Target, a BON domain-containing protein from Candidatus Chisholmbacteria (possibly a single domain of it): MNGNSATPAQKANEQYRQIITDMLQELNQVLDDHVVVKIARGVPGLTVADTGQVEAIEGDPQAVVQGVVDQFVGLSNKVVVKTLQPLLRQCPWIKVPGVS

Starting nanobody (VHH): QVQLVESGGGLAQAGGSLRLSCAASGRTSGIISMAWFRQPPGKEREFVAAGYRSDGSTYYADSVKGRFTISRDNAKNTVYLQMNSLKPEDTAVYYCAALVRSERNPDKLSVYWGQGTQVTVSS

The site was largely helical. The target's Gly74 and Leu75 lay at its center, flanked by Gln71, Val73, Ser76 and Asn77, with Val30, Val35, Ile39 and Val79 offering further nonpolar surface. The nanobody met it with all three CDRs and with framework residues including Phe37, Phe47 and Trp113. Numbering is sequential along each chain and follows no antibody scheme.

All structures and effects here came from a prediction model and its scoring of the interface, and none was confirmed by experiment. Each mutant carried a single binder substitution and was compared with the working design, the best one up to that point.

## Mutant 1: S54E

Ser54, in the binder's CDR2, only grazed the target's Lys78. With S54E, predicted affinity stayed about level. Glutamate might have paired with the lysine, but it remained just as marginal a contact, so the opposite charges probably gained little from each other.

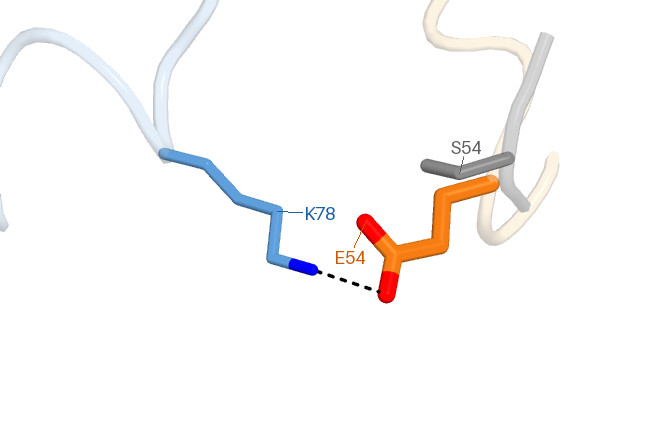
S54E near the target's Lys78, with the old side chain in gray, the new one in orange and target residues in blue. In every panel, a dashed line is a polar contact in that particular model; the discussion ignores those that don't recur across predictions.

## Mutant 2: S33F

In CDR1, Ser33 hydrogen-bonded to the backbone of the target's Leu75. S33F was predicted to weaken binding severely, and the complex could not be modelled with confidence. Phenylalanine has no hydroxyl to make that bond, and its ring was probably too large for a position so near the target's main chain.

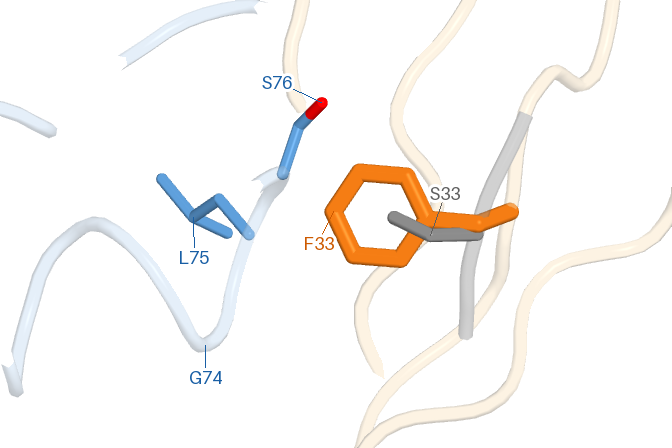
S33F with the target's Gly74, Leu75 and Ser76.

## Mutant 3: V111P

Val111 of CDR3 rested against the target's Val35 and Leu75. The V111P mutant was far inferior by the score. It gave no reliable binding arrangement to inspect, but proline restricts the backbone and removes an amide hydrogen, which may have distorted this end of the loop.

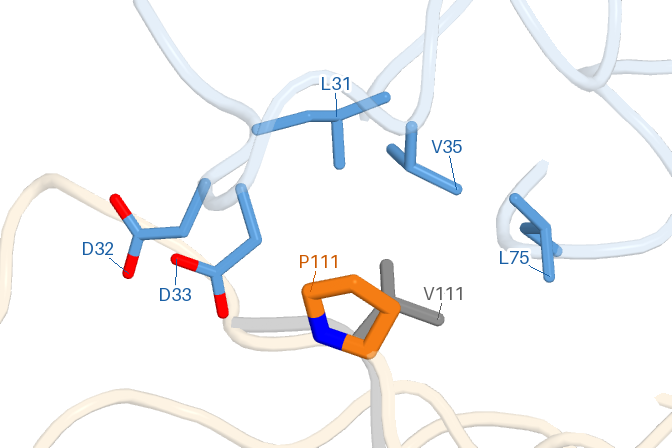
V111P with the target's Leu31, Asp32, Asp33, Val35 and Leu75.

## Mutant 4: D107E

The binder's Asp107, also in CDR3, made only faint contact with the target's Val30. D107E left predicted binding essentially unchanged. The longer side chain brushed the target's Lys82 as well as Val30 but formed no salt bridge, as might be expected at the rim of an interface.

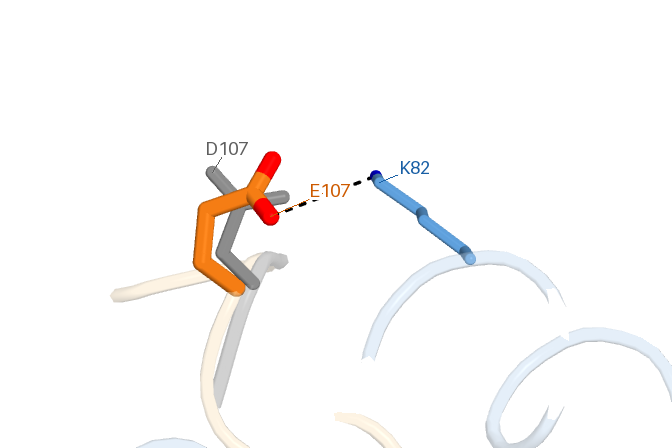
D107E near the target's Lys82.

## Mutant 5: V111M

V111M put a longer, flexible side chain in place of the valine that lay on the target's Val35 and Leu75. Predicted affinity fell. Methionine kept both contacts and reached the target's Ile39 too, so lost contact was not the explanation. A compact, branched residue may fit this space better and cost less to hold still.

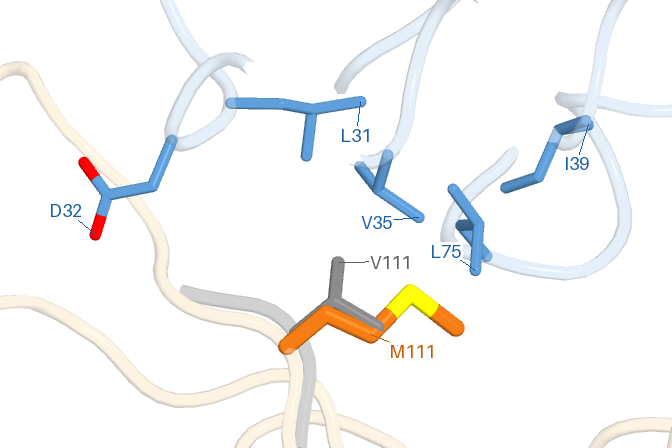
V111M among the target's Leu31, Asp32, Val35, Ile39 and Leu75.

## Mutant 6: A35M

Ala35, at the end of CDR1, sat just within reach of the target's Gly74. A35M was predicted to weaken binding. The methionine packed against the target's Leu75, while the binder's Tyr59 gained a hydrogen bond and packing with the target's Asp70, and its Tyr52 stopped packing against Asn77. Those shifts suggest that the added bulk nudged the partners into a less favorable fit.

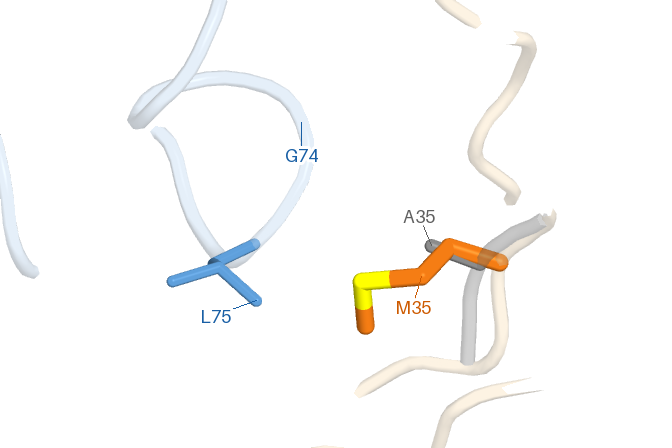
A35M beside the target's Gly74 and Leu75.

## Mutant 7: S110H

Ser110 in CDR3 formed a hydrogen bond with the target's Asp32. S110H proved superior by the score and became the working design. Histidine gave up that bond and kept only a slight contact with Asp32, so the contacts did not account for the gain. An effect on the loop's shape was possible, and the serine's bond appeared dispensable.

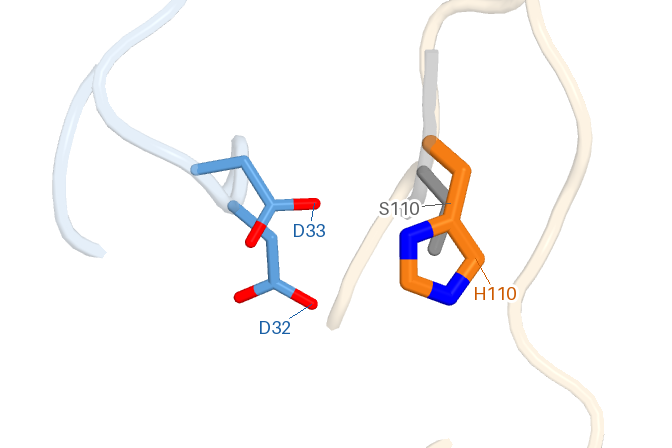
S110H next to the target's Asp32 and Asp33.

## Mutant 8: S33T

S33T added a methyl group to the binder serine that bonded to the backbone of the target's Leu75. It made no appreciable difference to predicted affinity, and serine was retained. Threonine preserved the hydrogen bond and also packed against Leu75. Its tolerance, unlike phenylalanine's, suggested that a small side chain with a hydroxyl suited this spot.

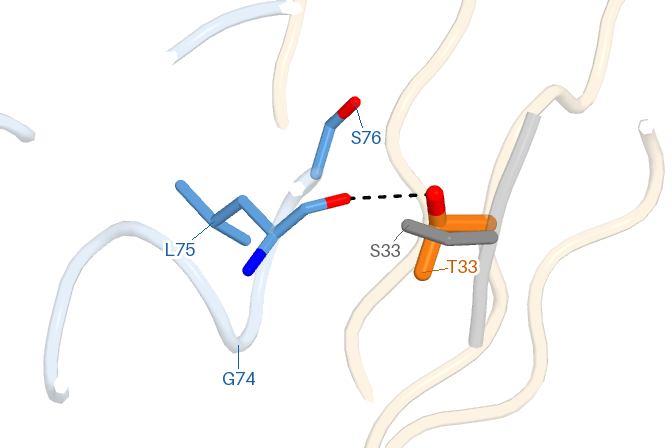
S33T with the target's Gly74, Leu75 and Ser76.

## Mutant 9: L109F

Leu109 of CDR3 shared a backbone-to-backbone hydrogen bond with the target's Val30 and packed against Val30, Leu31 and Val79. Predicted affinity rose with L109F, which joined S110H in the working design. Phenylalanine kept the backbone bond, though in this model it packed only against Val79. A broad, rigid ring may suit this nonpolar patch, but the contacts alone did not show why it was favored.

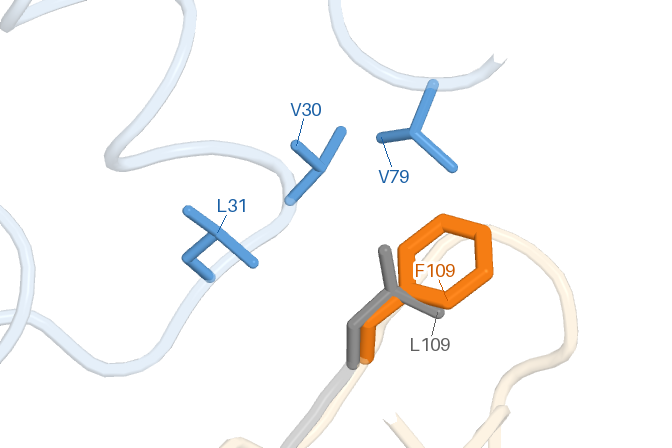
L109F with the target's Val30, Leu31 and Val79.

## Mutant 10: D107N

D107N removed the negative charge from the binder's Asp107, which still only skimmed the target's Val30. The mutant was on a par with the working design by the score. Asparagine made the same faint contact, implying that charge mattered little here.

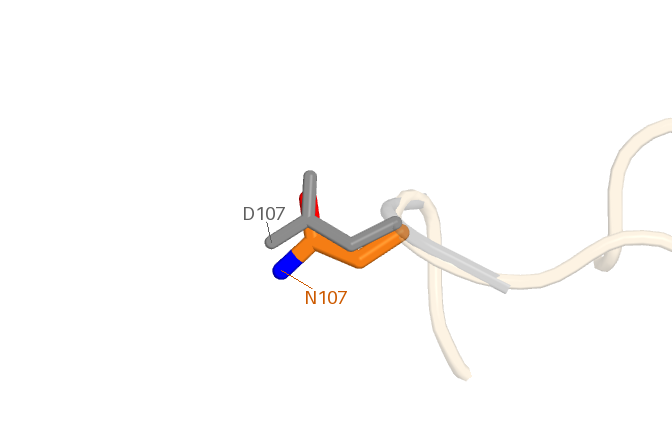
D107N, with no target residue near enough to be drawn.

## Mutant 11: S33K

S33K placed a long, positively charged side chain where the binder's Ser33 bonded to the backbone of the target's Leu75. Predicted affinity fell sharply. Lysine bonded instead to the backbone of the target's Val73 and Gly74 and packed along Gly74, Leu75 and Ser76, while the binder's Leu99 lost its contact with Leu75. The new bonds probably could not offset crowding and the partial burial of a charge. Both large residues tried here had fared badly.

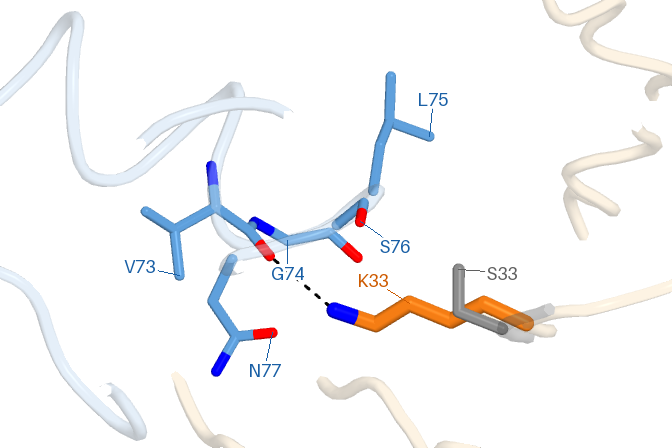
S33K along the target's Val73, Gly74, Leu75, Ser76 and Asn77.

## Mutant 12: L99S

Leu99, near the start of CDR3, packed against the target's Leu75. L99S was predicted to strengthen binding greatly and was carried forward with S110H and L109F. Serine replaced the nonpolar contact with a hydrogen bond to the backbone of Leu75, the residue already engaged by the binder's Ser33.

The rest of the interface adjusted as well. The binder's Phe47 and Tyr59 gained packing against the target's Asp70, and its Phe109 against Val30. The binder's Arg45 no longer lay close to the like charge of the target's Lys38, although Val111 lost contact with the target's Val35. The smaller side chain probably let the nanobody settle into a better position while satisfying a polar backbone group.

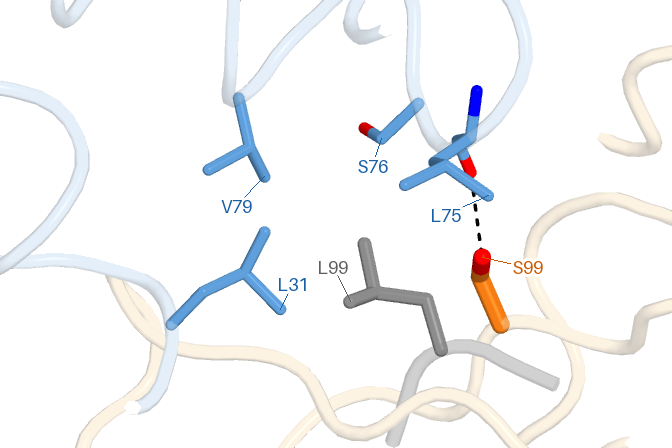
L99S with the target's Leu31, Leu75, Ser76 and Val79.

## Mutant 13: Y59L

By this stage Tyr59 of CDR2 hydrogen-bonded to the target's Asp70 and packed against Asp70, Val73 and Pro97. By the score, Y59L was much inferior. Leucine still reached Val73 and Pro97 but lost Asp70 entirely, and the binder's Phe47 lost its contact with Asp70 too. The position seemed to need tyrosine's reach and hydroxyl in addition to nonpolar surface.

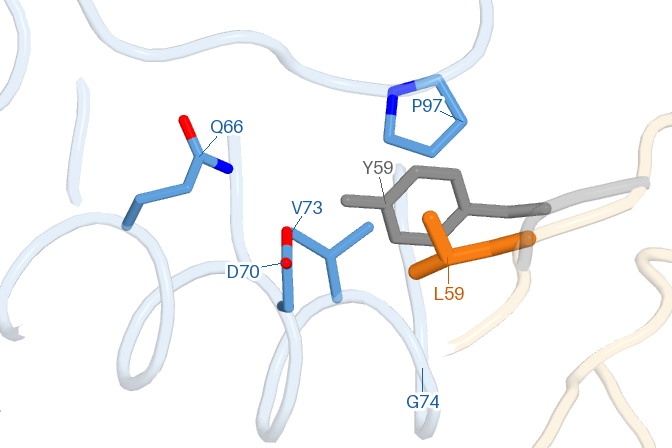
Y59L with the target's Gln66, Asp70, Val73, Gly74 and Pro97.

## Mutant 14: S57G

Ser57 in CDR2 lightly touched the target's Asn77. Removing its side chain with S57G was predicted to have little effect on binding. Glycine made no consistent contact with the target, so the serine had probably contributed little.

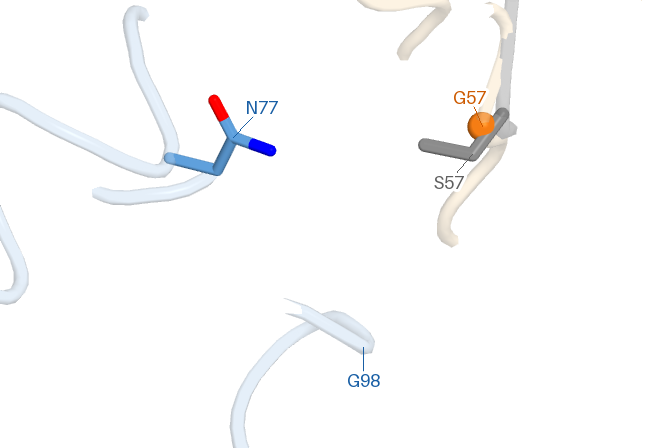
S57G near the target's Asn77 and Gly98.

## Mutant 15: V111T

The binder's Val111 now packed only against the target's Leu75, and V111T exchanged one of its methyl groups for a hydroxyl. The substitution was predicted to weaken binding substantially. Threonine merely grazed the target's Leu31 and Leu75, and the binder's Arg45 was again close to the target's Lys38. Since threonine is nearly valine's shape, polarity was the likely problem. Taken with proline and methionine, this pointed to a need for a compact, nonpolar residue that leaves the backbone undisturbed.

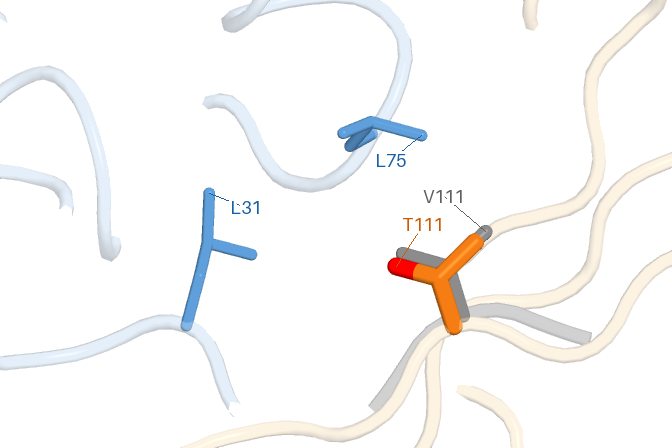
V111T beside the target's Leu31 and Leu75.

## Mutant 16: Y52R

Tyr52 of CDR2 hydrogen-bonded to the backbone of the target's Val73 and lay against Ser76 and Asn77. With Y52R, predicted affinity dropped steeply. Arginine bonded to and packed against Asn77 but lost Val73 and Ser76. The binder's Ser33 switched its backbone partner from Leu75 to Gly74, Arg45 lost a backbone hydrogen bond with the target's Gln71, and Phe37 gained contact with the target's Ile39. The tyrosine had probably helped hold the surrounding interface in register, which a flexible, charged chain could not do.

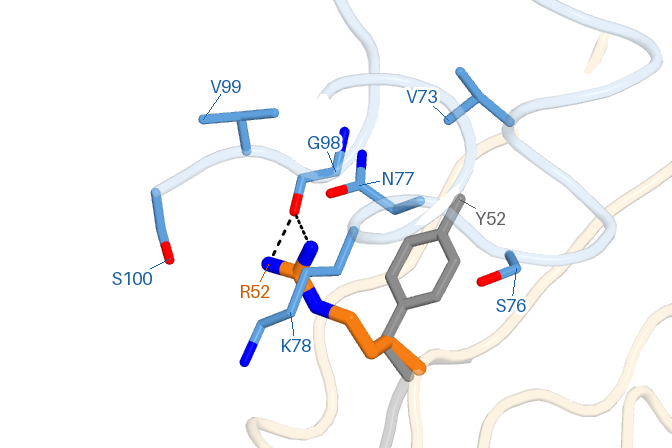
Y52R with the target's Val73, Ser76, Asn77 and Lys78 among the residues drawn.

## Mutant 17: D107E

D107E was tried again on the updated working design, where the binder's Asp107 grazed the target's Val30 and Val79. Predicted affinity held roughly steady, and aspartate stayed. Glutamate made the same marginal contacts, consistent with a peripheral position.

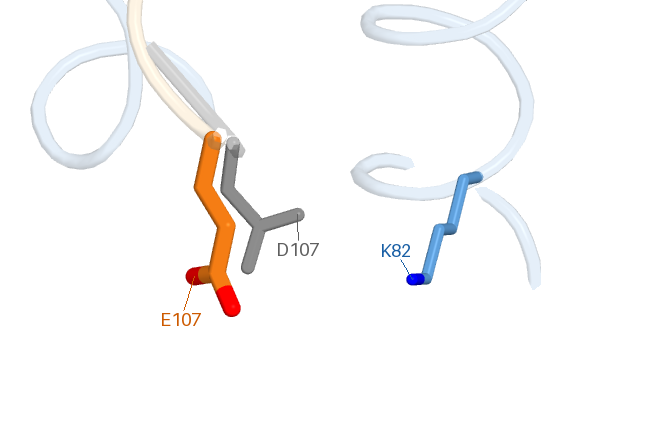
D107E in the updated design, near the target's Lys82.

## The final design and the site's preferences

The best design overall carried L99S, L109F and S110H, all in CDR3: QVQLVESGGGLAQAGGSLRLSCAASGRTSGIISMAWFRQPPGKEREFVAAGYRSDGSTYYADSVKGRFTISRDNAKNTVYLQMNSLKPEDTAVYYCAASVRSERNPDKFHVYWGQGTQVTVSS

It was far superior to the starting nanobody by the score, and its interface was predicted with confidence. In its final model, the binder's Phe109 kept the backbone bond with the target's Val30 and packed against Val30, Leu31, Leu75, Ser76, Val79 and Val80, more broadly than when it was introduced.

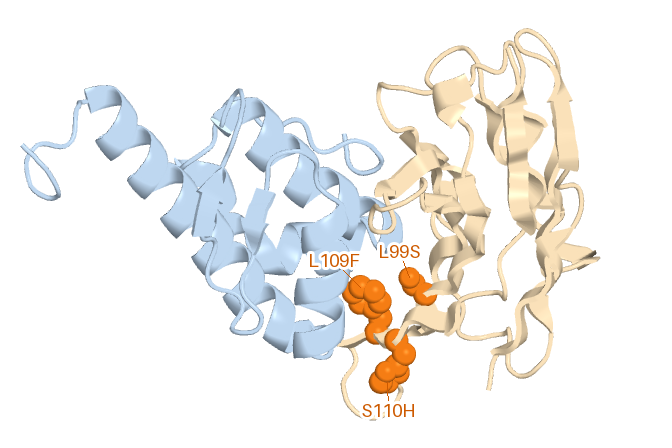
The final complex, with the target in pale blue, the binder in pale orange and the side chains that differ from the start as orange spheres.

The predictions favored a binder that treated the target's Leu75 as both a polar and a nonpolar partner. Small hydroxyl-bearing residues bonded to its backbone, with serine or threonine at binder position 33 and serine at 99, while valine at 111 packed against it. Tyrosine was preferred at 52 and 59, where it combined ring packing with hydrogen bonds to the target's Val73 backbone and Asp70, respectively. Phenylalanine suited 109, and histidine was favored at 110 for reasons that remained unclear.

Framework residues completed the modelled interface, with Phe37 and Phe47 around the target's Gln71, Glu44 against Arg41 and Trp113 against Ile39, though none was varied. Binder positions 54, 57 and 107 were indifferent to the substitutions tried.

The predictions argued against bulk at binder positions 33, 35 and 99, against proline, extra length or polarity at 111, and against trading Tyr52 for arginine or Tyr59 for leucine. Added contacts did not reliably raise predicted affinity, and the largest gain came from a smaller side chain that bonded to the target's backbone.